Q: The target is a toxin from Pseudomonadota, with this sequence: MYYNQTDVVYEYSKEKSLLLKEGRGISFEEVVVAIENAGLLDIVLHPNTVKYAHQKMYVVEINNYAYLVPFVEKQNGVFLKTIFPCRKTTKKYLNSGMKVGIHEKK

The starting binder is an antibody Fv, with heavy (HC) and light (LC) chains: VH: QITLKESGPTLVKPTQTLTLTCTFSGFSLSTVGVHVSWIRQPPGKALEWLALIMGNSTKLNNPSLKSRLTVTKDTSKNQVVLTMTNMDPVDTATYYCARALDAFYFDYWGQGTLVTVSS VL: DIQMTQSPSSLSTSVGDRVTITCRASQGISIHLAWYQQKPGKAPKLLIYEASKLQSGVASRFSGSGSGTDFTFTISSLQPEDVATYFCQQHSVLRFTFGQGTKLEIK

Predicted starting complex, target first:
């Protein structure tokens, strides 16, 4: 399963996508749509480098909330591992009423 | 041996488009986890990250420069190209290309090319 | 944006002295910090990555430590060839940001 609206191929488990939608209200399909429609806010490294050595994660905005999406690089794309909502990340990137706050410098 | 080299014009006029080519050897963008980045340094100032392209064609641009930046690659030629539109004198800087590893630190850098934006 | 603040901005010391440079991030970056050396007219050279890991081919007198927001770079015994500007870089989040640098001279 993958989407090819860019030069990047997004792969993921369809079964896990259904489970994530059921359990967390967000599917991998929705993540891919958001990434391709200006919803990708950042790519970050997991802070716990002992347990998650250099794990990269997309920061994705969906419905004014931020999700962390761990992924593995592939030759022509990525494999999306899971989706989790993050209150700390939402506050950091989607500050009260200001989506573009991460682009402003003080 | 790993090398990168920037090439392109050294003088551009305001409003013109800058195109820089990074030609590299000793590695391939087709290797998973290897990326190429553009970084600039205005005279006497801190380095500023511009853009990164991954071997899987993922492209990341500095949000402060928005749509001014386009980065492309030609893996078979070992080249990455940066295009930057609407140049302004404040964009005068030395422009580097550098190799980024999985954790986005830059272990090999080109020699840099000074680009002056002046009337 | 994560601002990287280095201290001191410049430093003049003697060959053989221990040199300490600090870097502070405006928010937590775990250990995702690199240190670079840049000599005049030259490209930066990676010395330390992931706060404390020495890049291959870099002399053992260079070291780094820290996590979270506070990081330290050390040259255990300054050599003449270490005259350069040193700067940190966070590689935790997009818009990878760099410190303003510390200019190191020998008196």
């Amino acid at each position: 399963m993958y989407y090819n609206q860019t030069d990047v191929v997004y792969e993921y488990s369809k079964e896990k996508s259904l489970l994530l939608k059921e359990g967390r209200g967000i599917s991998f399909e929705e993540v891919v749509v958001a990434i391709e429609n200006a919803g990708l806010l950042d790519i970050v490294l997991h802070p716990n480098t002992v347990k998650y050595a250099h794990q990269k994660m997309y920061v994705v905005e969906i419905n004014n909330y931020a999700y962390l999406v761990p992924f593995v690089e592939k030759q022509n794309g990525v494999f999306l591992k899971t989706i989790f909502p993050c209150r700390k990340t939402t506050k950091k990137y989607l500050n009260s009423g200001m989506k573009v706050g991460i682009h402003e410098k003080k | 041996q790993i090398t990168l080299k920037e090439s392109g014009p050294t003088l551009v006029k305001p409003t013109q488009t800058l195109t820089l080519t990074c030609t590299f050897s000793g590695f391939s963008l087709s290797t998973v986890g290897v990326h190429v980045s553009w970084i600039r340094q205005p005279p006497g100032k801190a380095l500023e990250w511009l853009a990164l392209i991954m071997g899987n064609s993922t492209k990341l641009n500095n949000p402060s420069l928005k749509s001014r930046l386009t980065v492309t690659k030609d893996t078979s030629k070992n080249q990455v190209v940066l295009t930057m539109t609407n140049m302004d004198p404040v964009d005068t800087a030395t422009y580097y290309c550098a190799r980024a590893l999985d954790a986005f630190y830059f272990d090999y850098w080109g020699q840099g090319t000074l680009v002056t934006v002046s009337s | 944006d994560i601002q990287m603040t280095q201290s001191p901005s410049s430093l003049s010391t003697s060959v053989g002295d221990r040199v300490t440079i600090t870097c502070r991030a405006s928010q937590g970056i775990s250990i995702h910090l690199a240190w670079y050396q840049q000599k005049p007219g030259k490209a930066p050279k990676l010395l330390i990555y992931e706060a404390s890991k020495l890049q291959s081919g870099v002399a053992s007198r260079f070291s780094g430590s820290g996590s979270g927001t506070d990081f330290t770079f050390t040259i255990s015994s300054l050599q003449p060839e270490d005259v350069a500007t040193y700067f940190c870089q966070q590689h935790s989040v997009l818009r990878f940001t760099f410190g303003q640098g510390t200019k190191l001279e020998i008196k």

Where do they meet?

A: The site spans the target's strand from Leu41 to Leu45, the loop after it, Lys56, and the stretch from Glu73 to Val78, along with Asp7 and Lys92. Residues marked HC or LC are the antibody's, the rest are the target's, and numbering runs sequentially along each chain. All structures and effects here are a structural model's predictions, plausible but unverified by measurement.

Q: The first step puts leucine in place of HC Gly33, lysine in place of HC Met54 and tyrosine in place of HC Asp102. The glycine grazes Glu73 and the methionine rests on it, while the aspartate, also near Glu73, holds Lys56 by a salt bridge and a backbone hydrogen bond. Which way does affinity shift?

A: Downward; predicted affinity drops. No reliable bound structure emerges, so no single swap can be blamed.

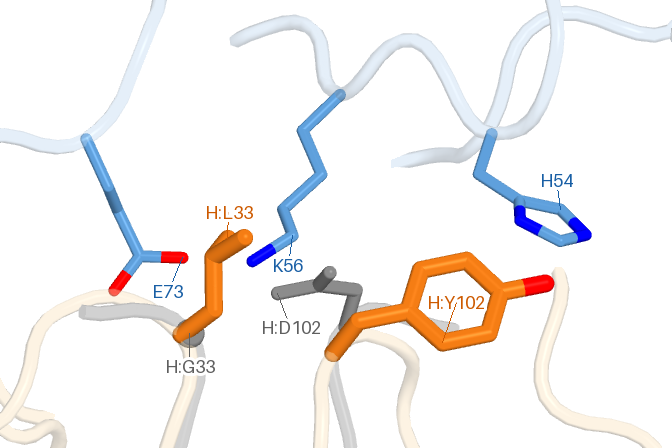
Tyrosine in place of HC Asp102 and leucine in place of HC Gly33 are overlaid on the earlier complex, with old side chains gray, new ones orange, and target His54, Lys56 and Glu73 blue. Here and below, any dashes link polar atoms that lie close in one sampled model; the description keeps to bonds found in a majority of the models.

Q: Take glutamine in place of HC His35, leucine in place of HC Asp102 and tyrosine in place of LC His32. HC His35 brushes Lys56 and Glu73, the aspartate pairs with Lys56, and LC His32 lies against Leu45 and hydrogen-bonds to the His46 backbone. What's the effect on binding?

A: Negative, as modelled. The variant cannot be placed confidently. Losing the charge pair may contribute, but that swap is not isolated.

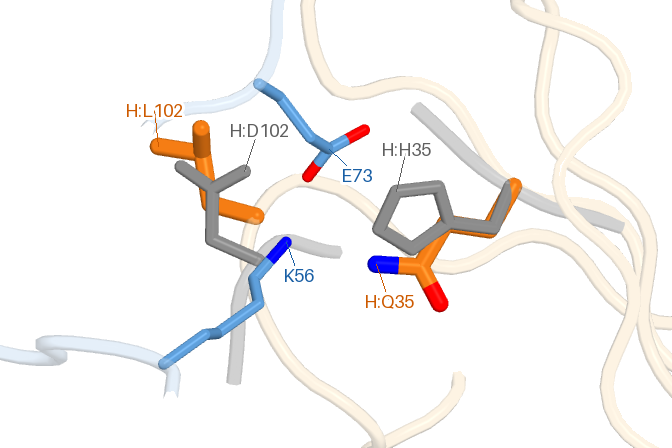
Leucine in place of HC Asp102 and glutamine in place of HC His35 are overlaid on the earlier complex near target Lys56 and Glu73.

Q: HC Asn56 nestles against Asn76 and Gly77, hydrogen-bonding to the latter's backbone. How does lysine in place of HC Asn56 change binding?

A: It erodes predicted binding severely. No dependable structure results, but a short amide probably suits this loop's backbone in a way that a long, charged side chain cannot match.

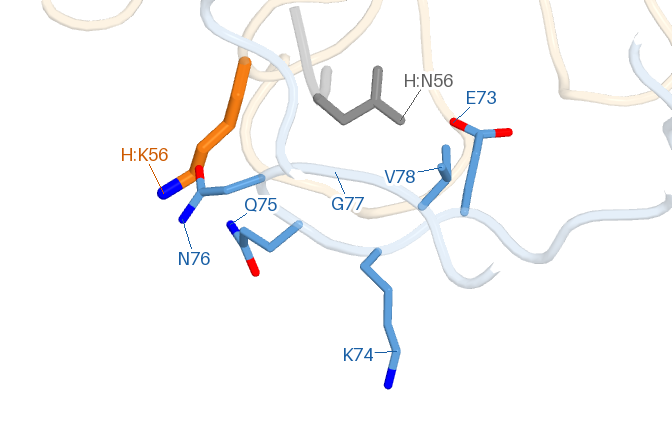
Lysine in place of HC Asn56 is overlaid on the earlier complex beside target Glu73 through Val78.

Q: Consider glutamine in place of HC Ser57, tryptophan in place of HC Asp102 and asparagine in place of LC Leu94. The serine touches Asp7, the aspartate holds Lys56, and the leucine's backbone bonds to Asp42 and Ile43. A help, a hindrance, or neither?

A: A major hindrance, by prediction. The binding geometry is uncertain and the cause unresolved. The starting design remains the current lead.

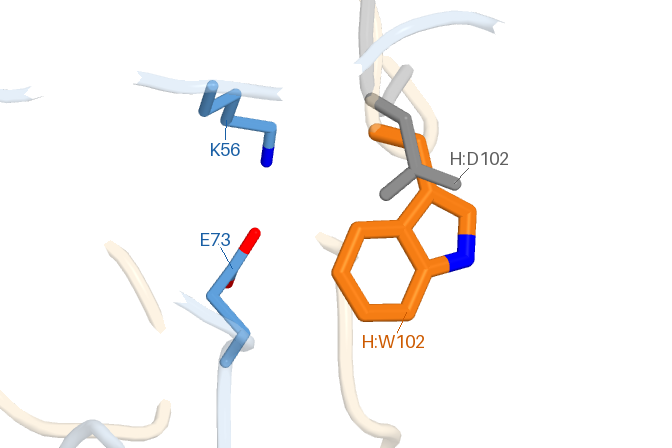
Tryptophan in place of HC Asp102 is overlaid on the earlier complex near target Lys56 and Glu73.

Q: Now take tryptophan in place of HC Leu60, tyrosine in place of LC His91 and threonine in place of LC Val93. The old residues respectively contact Ile43, skim Leu45 and rest on Val44. In which direction does affinity move?

A: Upward; predicted affinity rises, and all three swaps enter the current lead. The tryptophan lies against Tyr3, Leu40 and Asp42, the tyrosine meets Leu45, and the threonine touches both Asp42 and Val44. HC Phe104 also reaches Leu45, and LC Leu94 settles against Ile43. Fuller coverage of the strand may outweigh two losses, the HC Asp102 salt bridge and the contact of HC Met54 with Glu73, especially as the aspartate no longer sits near the like-charged Glu73.

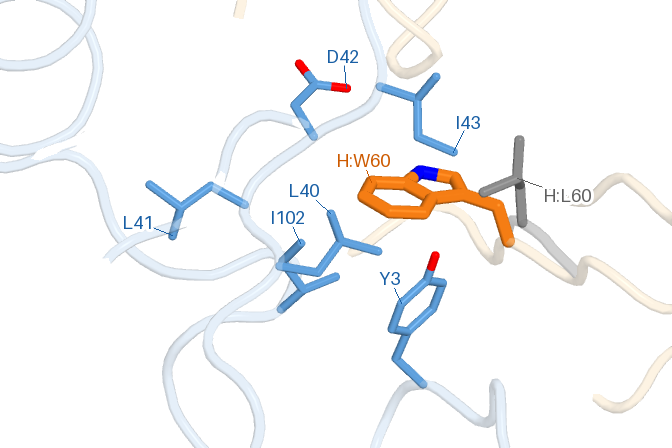
Tryptophan in place of HC Leu60 is shown with target Tyr3, Leu40, Asp42 and Ile43.

Q: What about tyrosine in place of HC Gly33, asparagine in place of LC Ile31 and arginine in place of LC Tyr91? The glycine just reaches Glu73, the isoleucine contacts Thr49, and LC Tyr91 covers Leu45. The effect?

A: Negative, and strongly so in the prediction. There is no trustworthy structure to explain it, though crowding at the glycine position or a charge beside nonpolar Leu45 could be costly.

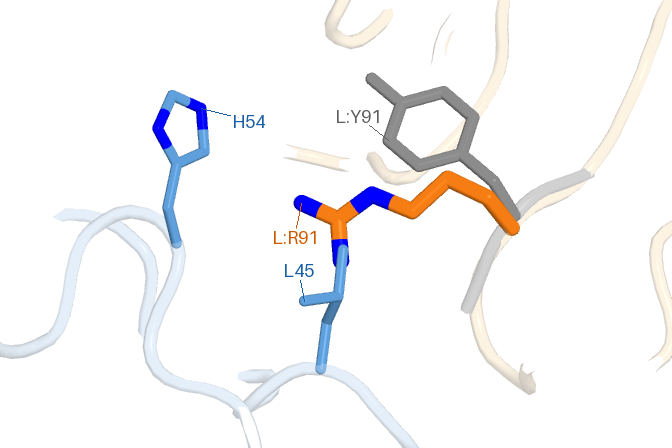
Arginine in place of LC Tyr91 is overlaid on the earlier complex near target Leu45 and His54.

Q: In the current lead, HC Ser57 only brushes Asp7 and Val8. Briefly, what does asparagine in place of HC Ser57 do?

A: It boosts predicted binding and is carried forward. The asparagine sits against Asp7 and hydrogen-bonds to its backbone, although LC Glu50 loses its packing against His54. The longer polar side chain probably spans a gap that serine cannot.

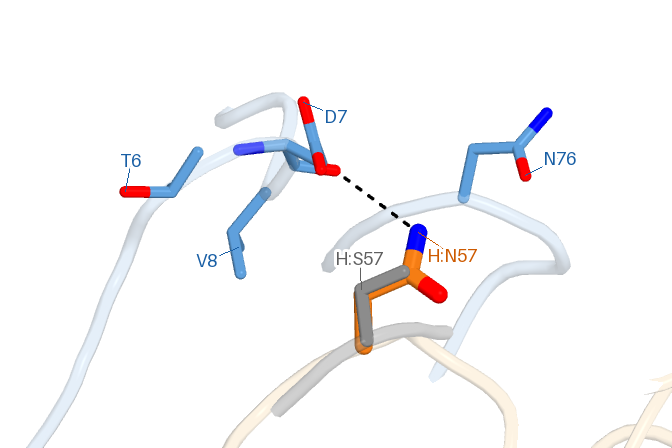
Asparagine in place of HC Ser57 is shown with target Thr6, Asp7, Val8 and Asn76.

Q: LC Arg95 hydrogen-bonds to the Leu41 backbone and lies against Asp42, forming a salt bridge. Your verdict on glycine in place of LC Arg95?

A: A large hindrance to predicted binding. Glycine makes no lasting contact, HC Trp60 leaves Leu40 and Asp42, and LC Leu94 loses its packing against Ile43. New heavy-chain contacts with Phe71, Glu73 and Lys74 do not compensate, suggesting that the arginine steadies its neighbours on the strand.

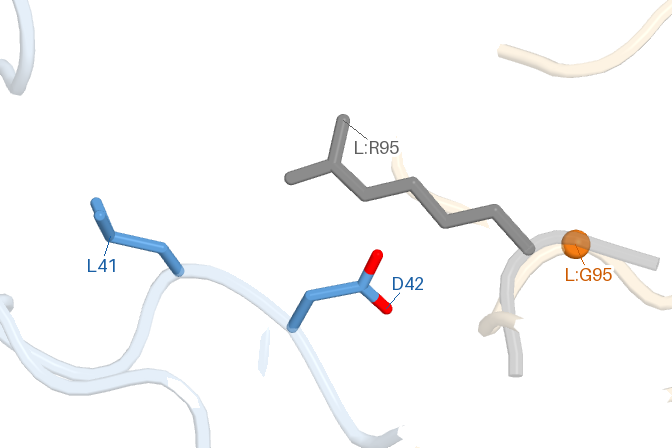
Glycine in place of LC Arg95 is shown with target Leu41 and Asp42.

Q: This step puts leucine in place of HC Asn57, tyrosine in place of HC Lys59 and isoleucine in place of LC Arg95. The asparagine bonds to Asp7, the lysine grazes Tyr3 and Gln5, and the arginine holds Leu41 and Asp42. Which way does affinity go?

A: Downward; computed affinity falls sharply. No convincing complex emerges. Leucine and isoleucine cannot make the side-chain hydrogen bonds they replace, which is a plausible cause.

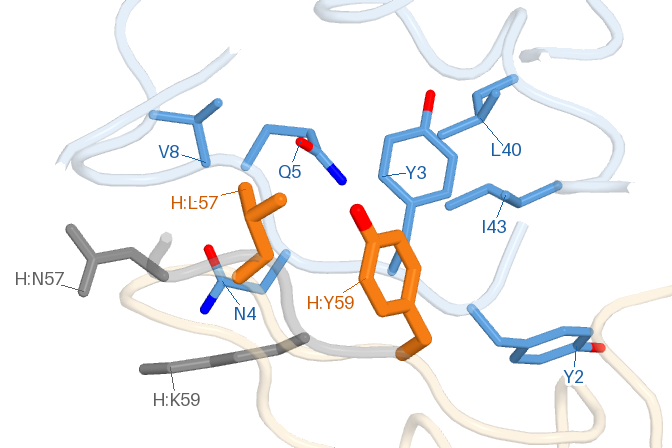
Tyrosine in place of HC Lys59 and leucine in place of HC Asn57 are overlaid on the earlier complex near target Tyr3, Gln5 and Val8.

Q: Take tyrosine in place of HC Met54, which now only skims Glu73, and asparagine in place of HC Lys59, which grazes Tyr3 and Gln5. A verdict on the effect?

A: Negative, the model predicts. Yet the tyrosine hydrogen-bonds to Lys56 and rests on Glu73, and the asparagine bonds to the backbone and side chain of Asn4. These added contacts do not explain the decline.

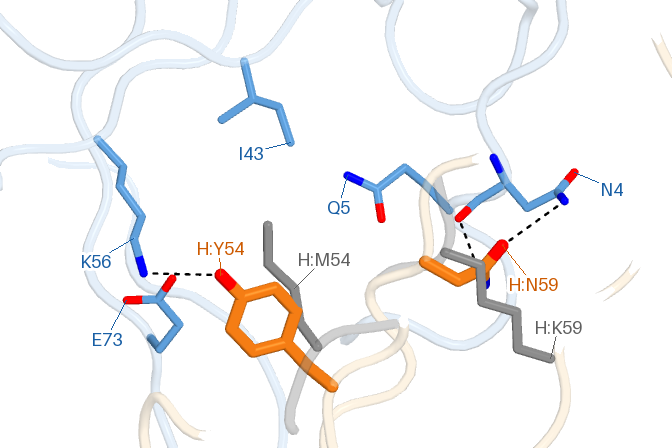
Asparagine in place of HC Lys59 and tyrosine in place of HC Met54 are shown with target Asn4, Lys56 and Glu73.

Q: HC Thr58 lightly touches Gln5, Val8 and Ile43, while HC Trp60 covers Tyr3 and Leu40 through Asp42. How does binding change with isoleucine in place of HC Thr58 and leucine in place of HC Trp60?

A: The pair boosts predicted binding and joins the current lead. Isoleucine meets Phe71, the restored leucine returns to Ile43, and HC Met54 gains contact with Lys56. Matching nonpolar side chains to nonpolar partners likely helps, though the credit cannot be divided.

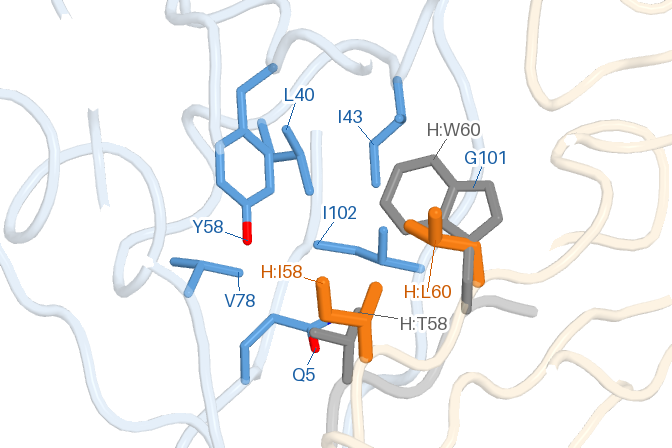
Leucine in place of HC Trp60 and isoleucine in place of HC Thr58 are shown with target Gln5, Leu40, Ile43 and Val78.

Q: LC Glu50 now hydrogen-bonds to His54. Is arginine in place of LC Glu50 a help, a hindrance, or neither?

A: A hindrance, as computed. Arginine hardly reaches His54, and a new contact between HC Ile58 and Val8 does not make up for it. The histidine probably prefers a hydrogen-bond acceptor to a positively charged donor.

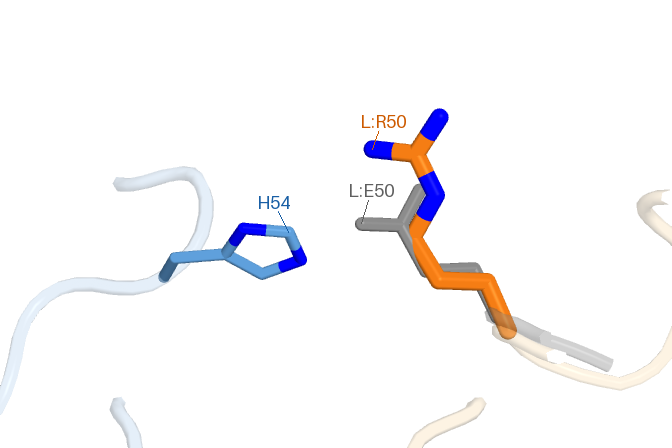
Arginine in place of LC Glu50 is shown with target His54.

Q: HC Leu60 rests on Ile43. Predict the shift in affinity with tyrosine in place of HC Leu60.

A: Downward; affinity is expected to drop. Tyrosine contacts Tyr3 instead of Ile43, and HC Met54 loses Lys56. Giving up the nonpolar contact may cost more than is gained as HC Asp102 and Glu73 move apart, although the earlier tryptophan design advances without that contact, alongside other swaps.

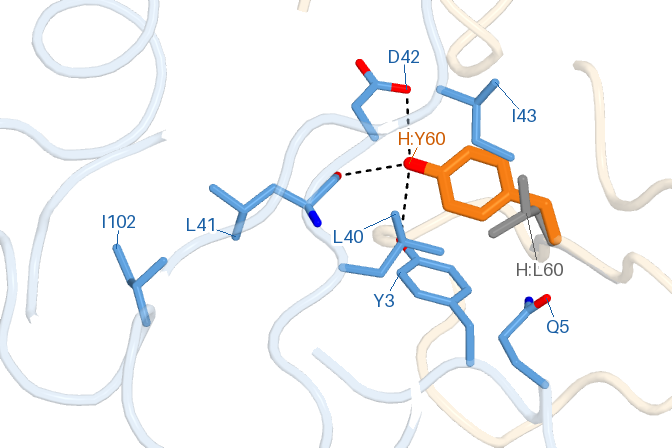
Tyrosine in place of HC Leu60 is shown with target Tyr3, Leu40 and Ile43.

Q: Consider leucine in place of LC Ile31, arginine in place of LC Tyr91 and tyrosine in place of LC Arg95. The old residues contact Thr49, Leu45 and, only faintly in this lead, Asp42. The effect?

A: Negative, by a wide predicted margin. The antibody shifts: the new arginine forms a salt bridge with Asp42, the leucine finds no stable partner, and the tyrosine merely grazes Val100. HC Asp102 regains its bridge to Lys56, but HC Val32 loses Glu73 and Gln75, and HC Asn56 loses Asn76. The new charge pairs apparently cannot offset loosening that loop.

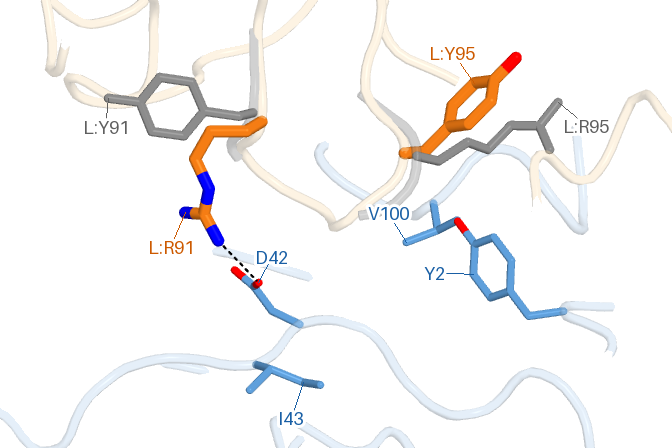
Tyrosine in place of LC Arg95 and arginine in place of LC Tyr91 are shown near target Asp42, Ile43 and Val100, with the old binder overlaid on the new complex.

Q: HC Asn61 has no consistent contact with the target. What does histidine in place of HC Asn61 do to binding?

A: It erodes modelled binding. Histidine makes no lasting contact either, so the interface offers no explanation.

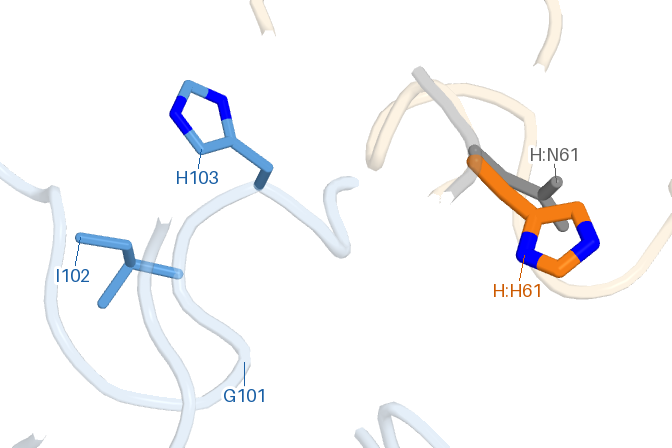
Histidine in place of HC Asn61 is shown with target Gly101, Ile102 and His103.

Q: Take tyrosine in place of HC Ile58, tyrosine in place of LC Ser30 and arginine in place of LC Ile31. The old residues touch Phe71, Pro47 and Thr49 respectively, the serine also bonding to the proline's backbone. Your verdict?

A: A severe hindrance, the prediction says. The antibody moves, HC Tyr58 only brushes Leu40, and neither new light-chain residue holds the target. HC Met54 loses Lys56 and HC Leu60 loses Ile43. Together, the larger side chains may not fit the previous arrangement.

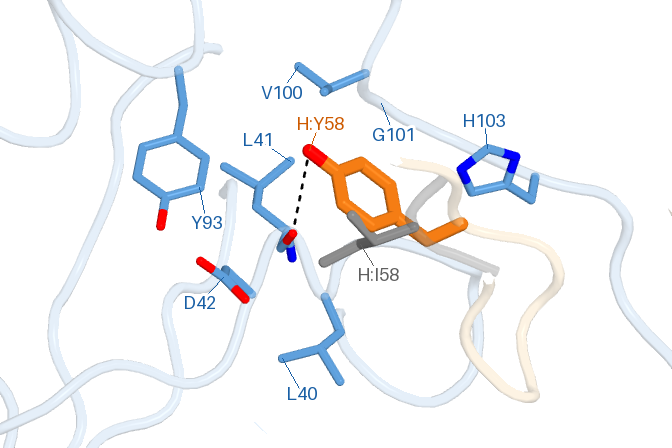
Tyrosine in place of HC Ile58 is shown near target Leu40, Leu41 and Asp42, with the old binder overlaid on the new complex.

Q: Now consider arginine in place of HC Asn57, phenylalanine in place of HC Leu60 and serine in place of HC Ala103. The asparagine currently rests on Asp7, the leucine on Ile43, and the alanine skims Leu45 and Lys56. Which direction for affinity?

A: Upward; predicted affinity rises, making this the current lead. Arginine hydrogen-bonds to Asn76 and the Asp7 backbone, phenylalanine covers both Leu40 and Ile43, and serine just grazes Leu45. HC Val32 gains Lys74, the HC Gly33 backbone bonds to Glu73, and HC Ile58 meets Val8, while HC Asn56 loses Asn76 and LC Glu50 loses its bond to His54. Linking two target loops and widening the nonpolar contact are likely reasons, but no swap is isolated.

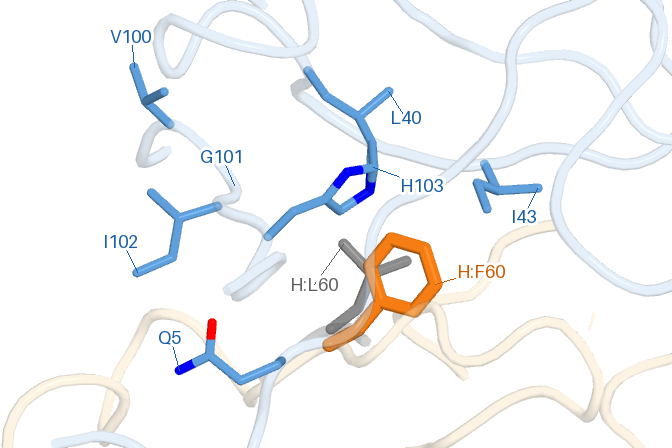
Phenylalanine in place of HC Leu60 is shown with target Leu40, Ile43 and Ile102.

Q: Which design ranks highest overall?

A: That one, predicted to bind far better than the start: VH: QITLKESGPTLVKPTQTLTLTCTFSGFSLSTVGVHVSWIRQPPGKALEWLALIMGNRIKFNNPSLKSRLTVTKDTSKNQVVLTMTNMDPVDTATYYCARALDSFYFDYWGQGTLVTVSS VL: DIQMTQSPSSLSTSVGDRVTITCRASQGISIHLAWYQQKPGKAPKLLIYEASKLQSGVASRFSGSGSGTDFTFTISSLQPEDVATYFCQQYSTLRFTFGQGTKLEIK

It differs from the start by HC Arg57, HC Ile58, HC Phe60, HC Ser103, LC Tyr91 and LC Thr93.

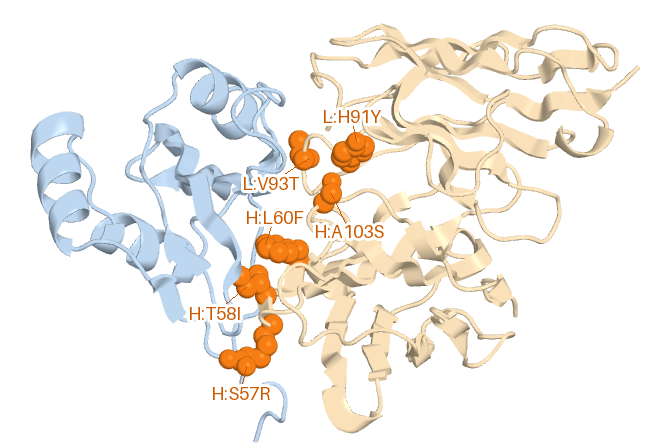
The whole final complex is shown with the target pale blue, the binder pale orange, and side chains that differ from the start as orange spheres.

Q: What does this target want from a binder?

A: The predictions favor a close fit along the Leu41 to Leu45 strand: backbone hydrogen bonds from LC Ser92 and LC Leu94, the rings of LC His32 and LC Tyr91 on Leu45, and positive LC Arg95 at Asp42. They also favor the short amide of HC Asn56 at Gly77, and a hydrogen-bond donor at HC position 57 that reaches the Asp7 backbone. Nonpolar side chains at HC positions 58 and 60 appear to suit Val8, Leu40 and Ile43, though that evidence comes mostly from combined swaps.

Single swaps argue against lysine at HC position 56, tyrosine at 60 and histidine at 61, and against arginine at LC position 50 and glycine at 95. Combined swaps suggest, less firmly, keeping HC Gly33, HC Asp102 and LC Ile31, and avoiding arginine at LC position 91. Extra hydrogen bonds or salt bridges do not by themselves ensure better predicted binding.